Substitutions in a minibinder against ribosomal protein uL29

Target, large ribosomal subunit protein uL29 from a Planctomycetota bacterium: MKIEEVRSKTDTELDYELGAMRKEVFDLGFRQSTESTSNTKRIRTLRRTISRLTTVLHERAKGIRGQEPR

Starting minibinder, 76 residues: NSEHRDFLRFMLELGDLDSPETQAMIDEEAREVRKEARAKGQSPDQIRDLVKDLEKRLRPFNEFVAAVAKLALANQ

A model of the two together, with the target as the first chain:
């Protein structure tokens, strides 16, 4: 998910996405799989997405913002 | 299976804020935050504040990743 897409979402939508990504981390950890390269790529993507979501939420909390929903 | 255990060990590394993998990711995200903020015309002080607290914003998720990996390894 690109930063522009993250900025288009409301705080409620971002909180929902955070919960969904936590569930995916849990599933990746407990689901037995032989696709370690794909799982590695996915969890790096999740961390990058989480970083972007938390950055946007931080901006909105501090009043540092562009033209994003709130 | 040994591949899944290797993945779980990788998750532990990702969950450790002091690990080289996590620090490299934080540095990369800091570069992206600066790039985007400059394109939007944010001030140097605003950019510095956003980057300064990036690690604090990531800590809860990293701790969650490490906890999941530890539990999953214990169940292997």
């Amino acid at each position: 998910m690109k930063i522009e897409e993250v900025r288009s979402k409301t705080d409620t939508e971002l909180d929902y996405e955070l919960g969904a990504m936590r569930k995916e981390v849990f599933d990746l950890g407990f689901r037995q799989s032989t696709e370690s390269t794909s799982n590695t790529k996915r969890i790096r993507t999740l961390r990058r997405t989480i970083s972007r979501l938390t950055t946007v939420l931080h901006e909105r909390a501090k009043g540092i913002r562009g033209q994003e929903p709130r | 299976n040994s591949e899944h255990r290797d993945f779980l060990r990788f998750m532990l590394e990702l969950g450790d804020l002091d690990s080289p993998e996590t620090q490299a990711m934080i540095d990369e995200e800091a570069r992206e935050v600066r790039k985007e903020a400059r394109a939007k015309g944010q001030s140097p002080d605003q950019i510095r504040d956003l980057v300064k607290d990036l690690e604090k914003r990531l800590r809860p998720f990293n701790e969650f990743v490490a906890a999941v990996a530890k539990l999953a390894l214990a169940n292997q």

The site lay mostly on the target's helices. Binder helix 1 covered target Leu28, Gly29, Thr40 and Ile43, while helix 2 turned glutamates toward target Arg7, Arg44 and Arg48. Binder helix 3 ran from target Ile64 and His58, past Ile50, to a hydrophobic patch formed by Val25, Phe26 and Phe30. All structures and binding effects described here came from computation, not experiment.

Design 1. K40Y replaced a lysine in binder helix 2 that lay against the similarly charged target Arg7. The result was a predicted gain, and the substitution was carried forward. Tyr40 stayed against target Arg7 and also reached Arg65 and Gly66. The ring probably helped by relieving charge repulsion while offering the arginines a broad surface to rest on.

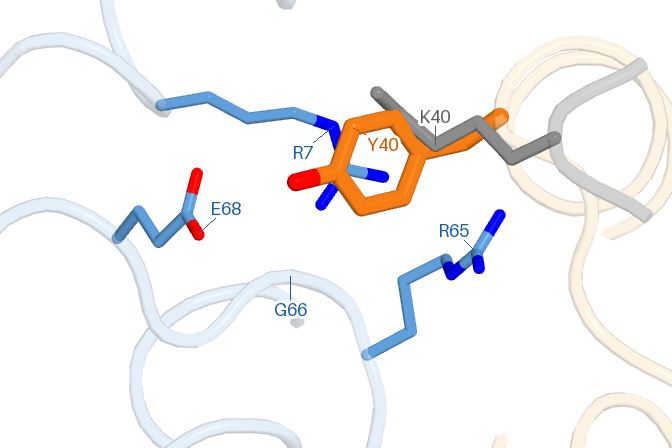
K40Y with target Arg7, Arg65, Gly66 and Glu68; close-ups show the old side chain in gray, the new one in orange and target residues in blue. Dashes in these pictures mark polar contacts in a single prediction; the text counts only contacts that most of the models share.

Design 2. L71A shortened a leucine near the end of binder helix 3 that touched target Phe30. Predicted binding was about the same, and the K40Y design remained the best so far. Ala71 still met the ring, suggesting that the rest of the leucine contributed little.

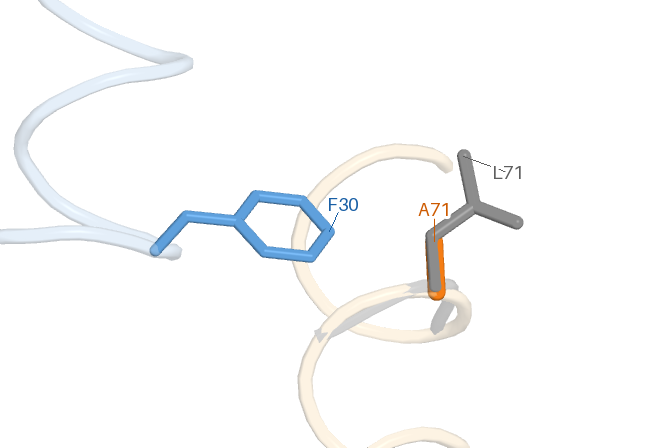
L71A beside target Phe30.

Design 3. N1T changed the binder's first residue, which only grazed target Gln32 and Thr34. This design was predicted to bind more weakly and was set aside. Thr1 formed a backbone hydrogen bond with target Gln32 and also bonded to the backbone of target Ser33. These added contacts did not explain the loss.

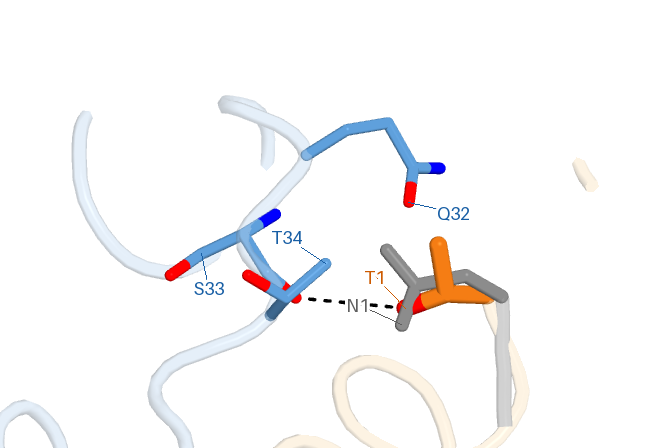
N1T with target Gln32, Ser33 and Thr34.

Design 4. L71P put proline in place of the binder leucine resting on target Phe30. By the score, it was level with the best design so far, and it was not kept. Pro71 preserved the contact. Proline usually disrupts a helix, but it may have cost little so near the end of the chain.

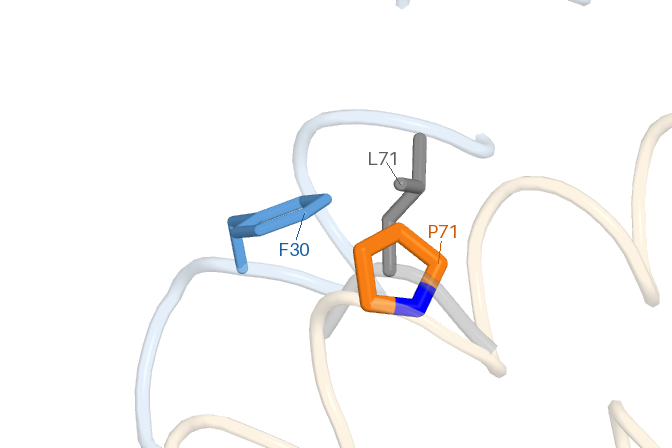
L71P beside target Phe30.

Design 5. Q46R/L50Y altered binder helix 3, where Gln46 touched target Ile64 and Leu50 sat against target Thr55, His58 and Glu59. The pair was expected to reduce affinity and was dropped. Arg46 scarcely reached target Ile64, while Tyr50 met Glu59 and Ile64 but no longer Thr55 or His58. Binder Glu29 and Glu32 also lost packing against target Arg48. The ring may have fitted the leucine's space poorly, although neither substitution was tested alone.

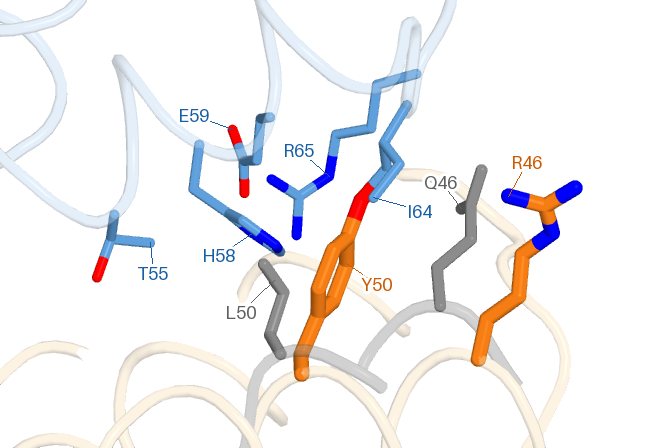
Q46R/L50Y with target Thr55, His58, Glu59, Ile64 and Arg65.

Design 6. N1S/N62D replaced two binder asparagines: Asn1, in marginal contact with target Gln32 and Thr34, and Asn62 in helix 3, which had no consistent partner. The design was predicted to bind more tightly and became the best so far, now carrying N1S/K40Y/N62D. Ser1 hydrogen-bonded to the backbone of target Ser33, and Asp62 formed a salt bridge with target Arg47. An added acid plausibly suited this basic surface, but the gain could not be assigned to either substitution.

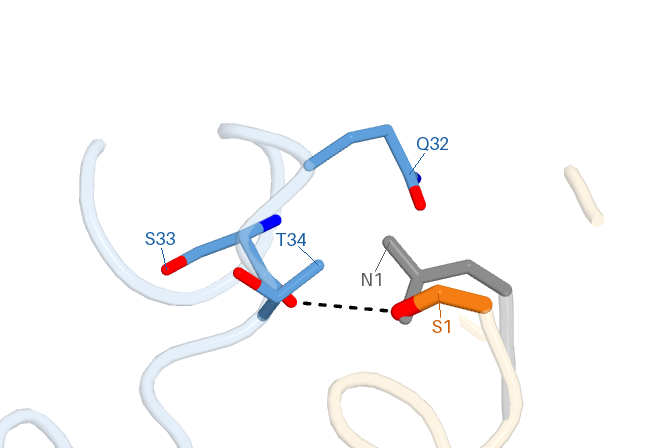
N1S with target Gln32, Ser33 and Thr34.

Design 7. L71A, made in this new background, again trimmed the binder leucine lying on target Phe30. No appreciable change in affinity was predicted, and leucine was retained. Ala71 maintained the contact, in keeping with a position that was indifferent to side-chain size over the range tried.

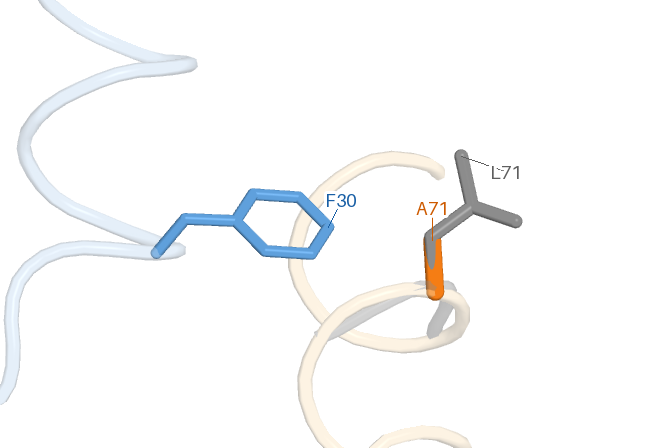
L71A next to target Phe30.

Design 8. E29R/Q42Y changed binder helix 2 and the following loop. Glu29 had formed a salt bridge with target Arg48 and a hydrogen bond with Ser51, and Gln42 had touched target Glu59 and Ile64. A large predicted loss followed, and the pair was discarded. Arg29 bonded to target Thr55 instead of the former partners, and Tyr42 retained only Ile64. The distant bond from binder Ser1 to target Ser33 also disappeared. Charge reversal beside target Arg48 was a likely contributor.

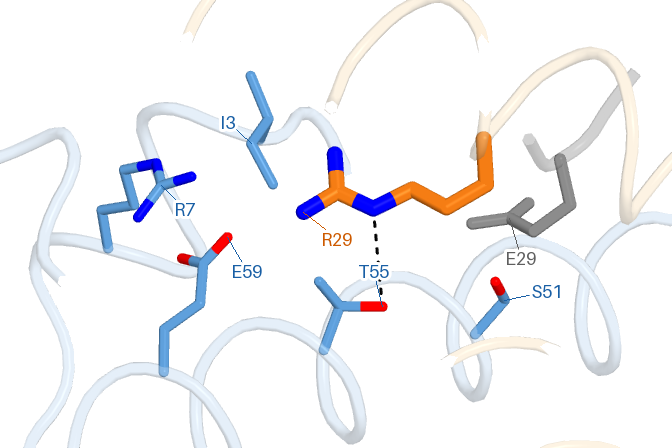
E29R with target Ile3, Arg7, Ser51, Thr55 and Glu59, the earlier binder superimposed on the new pose.

Design 9. V33N placed a polar amide in binder helix 2, where valine had only brushed target Ser51 and Thr55. By the score, it was far inferior to the best design so far. Asn33 made just slight contact with target Thr55 and Arg65. Nearby, binder Glu32 and Glu36 lost their salt bridges to target Arg48 and Arg52, respectively, although Glu36 gained one to Arg7. Binder Tyr40 also lost its bond to target Gln67. Valine may have held helix 2 in position, a role for which asparagine, a poor helix former, was less suited.

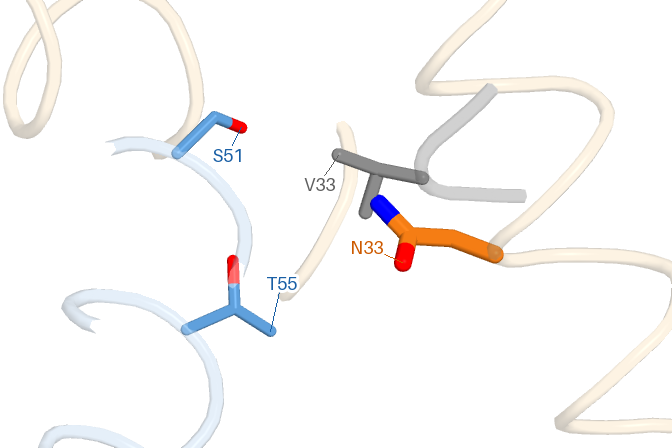
V33N with target Ser51 and Thr55.

Design 10. E29T put a short, neutral residue in place of the binder glutamate that engaged target Arg48 and Ser51. The substitution was expected to reduce affinity and was not adopted. Thr29 hydrogen-bonded to target Arg47 but reached neither former partner. The new bond apparently could not make up for the acid's charge and reach.

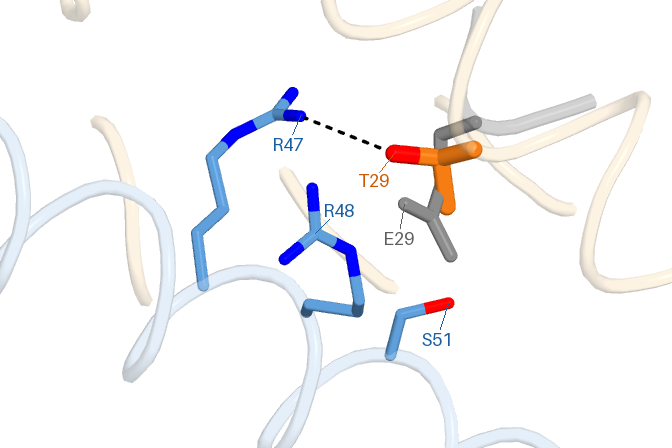
E29T with target Arg47, Arg48 and Ser51.

Design 11. D6E/Q42Y lengthened an acid in binder helix 1 that skimmed target Ser36, and replaced the loop glutamine lying against target Glu59 and Ile64. The design was predicted to bind more weakly and was set aside. Glu6 remained peripheral, while Tyr42 kept both partners and added a hydrogen bond to Glu59. However, binder Glu32, Glu36 and Tyr40 lost contacts with target Arg48, Ile3 and Arg7, respectively. These losses along helix 2 may have outweighed the new contacts.

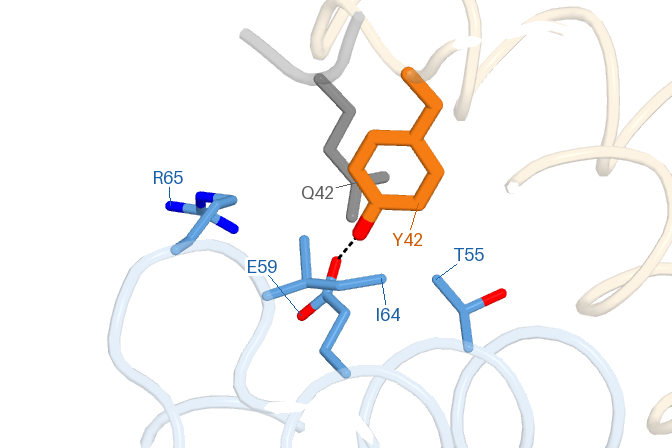
Q42Y with target Thr55, Glu59, Ile64 and Arg65.

Design 12. I26M/P60E changed binder Ile26 in helix 2, which lightly touched target Arg47, and Pro60 in helix 3, which had no stable contact with the target. Predicted affinity was essentially unchanged, and neither substitution was kept. Met26 and Glu60 engaged the target no more than their predecessors, and contacts gained and lost elsewhere may have balanced out.

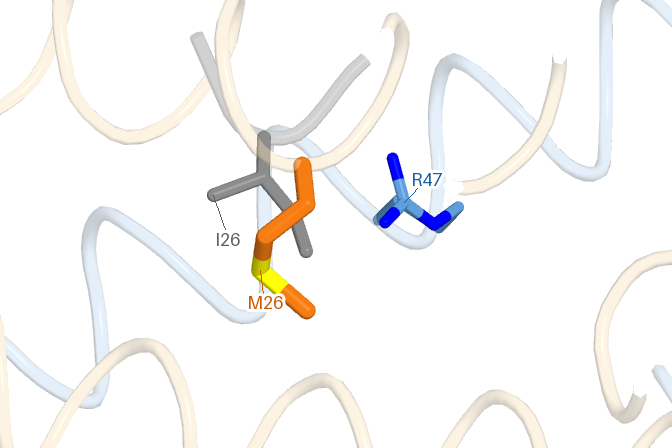
I26M beside target Arg47.

Design 13. F7Q/D49Q introduced glutamines into binder helices 1 and 3. Phe7 had nestled among target Leu28, Ser36, Asn39, Thr40 and Ile43, while Asp49 had bonded to target His58 and paired with Lys62. The score was comparable to that of the best design so far, which stayed in place. Gln7 hydrogen-bonded to target Asn39 and the Leu28 backbone while still touching Ile43, and Gln49 shifted to target Ile64. New polar bonds may have compensated for lost contacts in the partly polar pocket around binder position 7.

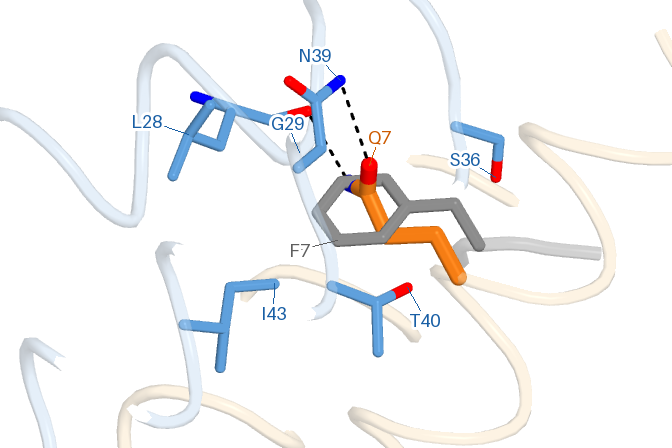
F7Q with target Leu28, Gly29, Ser36, Asn39, Thr40 and Ile43.

Design 14. Q42S/D49E shortened the binder loop residue on target Glu59 and Ile64, and lengthened the binder acid that engaged target His58 and Lys62. Neither a clear gain nor a clear loss was predicted, and the pair was not carried forward. Ser42 only grazed target Arg65, and Glu49 lay loosely by His58, Lys62 and Ile64. The original contacts at this edge of the site therefore seemed dispensable.

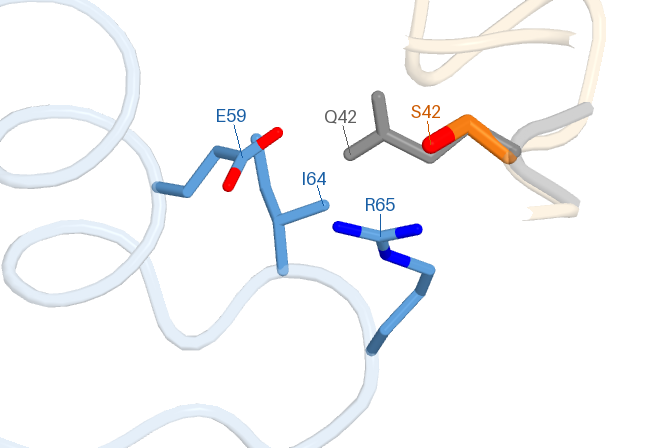
Q42S with target Glu59, Ile64 and Arg65.

Design 15. E36Q/A72S neutralized a glutamate in binder helix 2 that bridged target Arg48 and Arg52 and touched Ile3. It also added a hydroxyl to a helix 3 alanine lying on target Phe30. The outcome was a predicted loss, and both substitutions were dropped. Gln36 retained only the Ile3 contact, and binder Glu32 lost its bridge to target Arg48. Ser72 stayed on target Phe30 and bonded to the Gly29 backbone. The missing salt bridges offered a likely explanation, though a cost from serine could not be excluded.

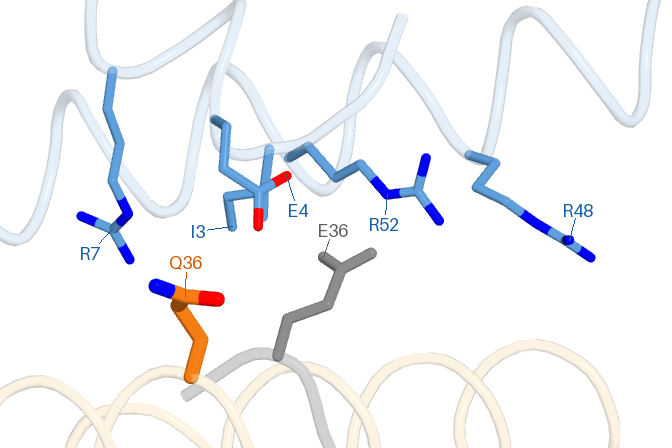
E36Q with target Ile3, Glu4, Arg7, Arg48 and Arg52.

Design 16. G41Y/Q46I replaced a binder loop glycine at the fringe of target Arg65 and the helix 3 glutamine resting on target Ile64. The design was far inferior by the score and was discarded. It could not be placed reliably on the target, so no contacts could be interpreted. Glycine permits turns that other residues disfavor, and its removal may have distorted the loop, but Q46I could also have been responsible.

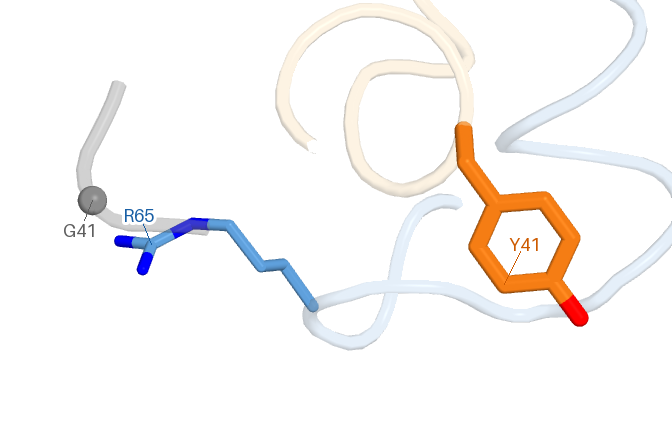
G41Y near target Arg65, with the variant superimposed on the earlier design's pose.

Design 17. E29R, this time alone, reversed the charge of the binder glutamate paired with target Arg48 and bonded to Ser51. It was predicted to bind more weakly than the best design so far. Arg29 kept a hydrogen bond to target Ser51 but lacked the salt bridge and sat close to the positively charged Arg52. Together with E29T, this suggested a need for negative charge here. The larger loss in design 8 implied that Q42Y had added a penalty in that pairing.

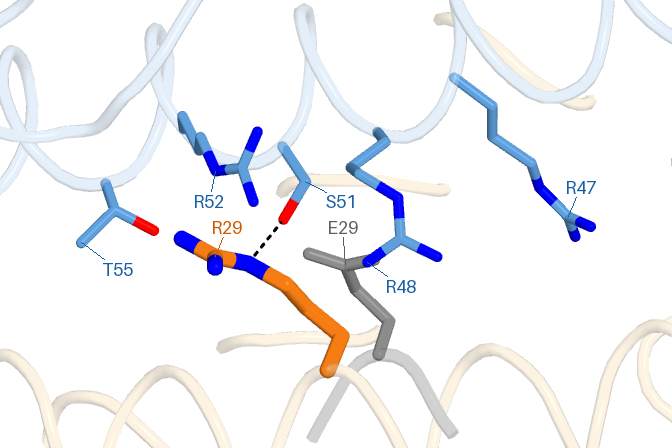
E29R with target Arg47, Arg48, Ser51, Arg52 and Thr55.

Design 18. Y40D/R57N shortened two binder side chains. Tyr40 had packed among target Arg7, Arg65 and Gln67, with hydrogen bonds to the latter two. Arg57 in helix 3 had stretched across target Thr54, Thr55 and His58, bonding to Thr55. The pair was expected to reduce affinity greatly and was not kept. Asp40 touched only target Arg65, and Asn57 hardly reached Thr54. Lost packing at either or both positions probably accounted for the result.

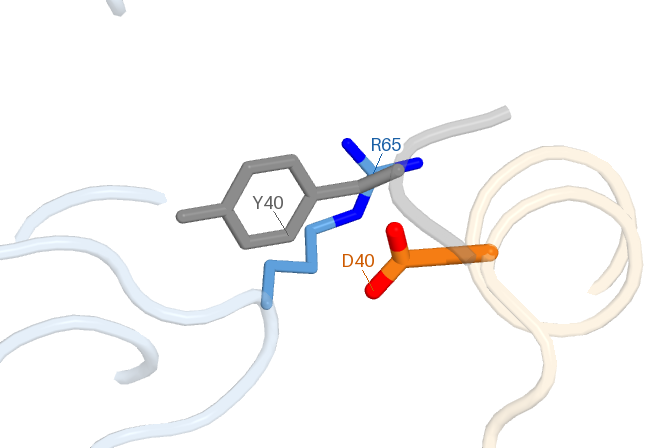
Y40D near target Arg65, with the earlier binder superimposed on the new pose.

The best design overall was design 6, which carried N1S/K40Y/N62D. It was far superior to the starting design by the score, and its interface was modelled with confidence.

Final sequence: SSEHRDFLRFMLELGDLDSPETQAMIDEEAREVRKEARAYGQSPDQIRDLVKDLEKRLRPFDEFVAAVAKLALANQ

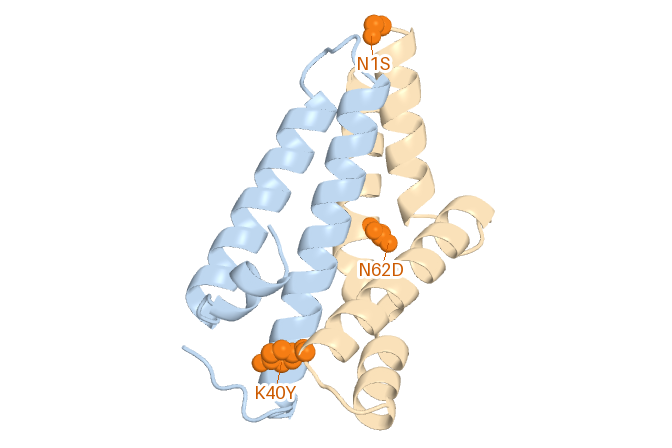
The whole final complex, with the target in pale blue, the binder in pale orange and side chains differing from the start as orange spheres.

The predictions favored a binder that met the target's arginine-rich helix with acids: Glu29, Glu32 and Glu36 toward target Arg48 and Arg52, and Asp62 toward target Arg47. The evidence was most direct for Glu29, whereas Asp62 was tested only alongside Ser1. They also favored tyrosine over lysine at binder position 40, against target Arg7 and Arg65, and the nonpolar Val33 despite its slight direct contact.

Binder Phe10, Phe61, Phe64, Val65 and Val68 supplied hydrophobic packing around target Ile43, Ile50, Val25 and Phe30, but were never varied. Paired substitutions supported retaining binder Gly41, Gln46, Leu50 and the long Arg57. Position 71 was tolerant, as were positions 7, 26, 49 and 60 in the pairs tried. The changes to avoid, according to the predictions, were neutralizing or reversing the helix 2 acids and introducing threonine at binder position 1, asparagine at 33 or, probably, tyrosine at 42. An extra hydrogen bond was not in itself a reliable sign of a predicted gain.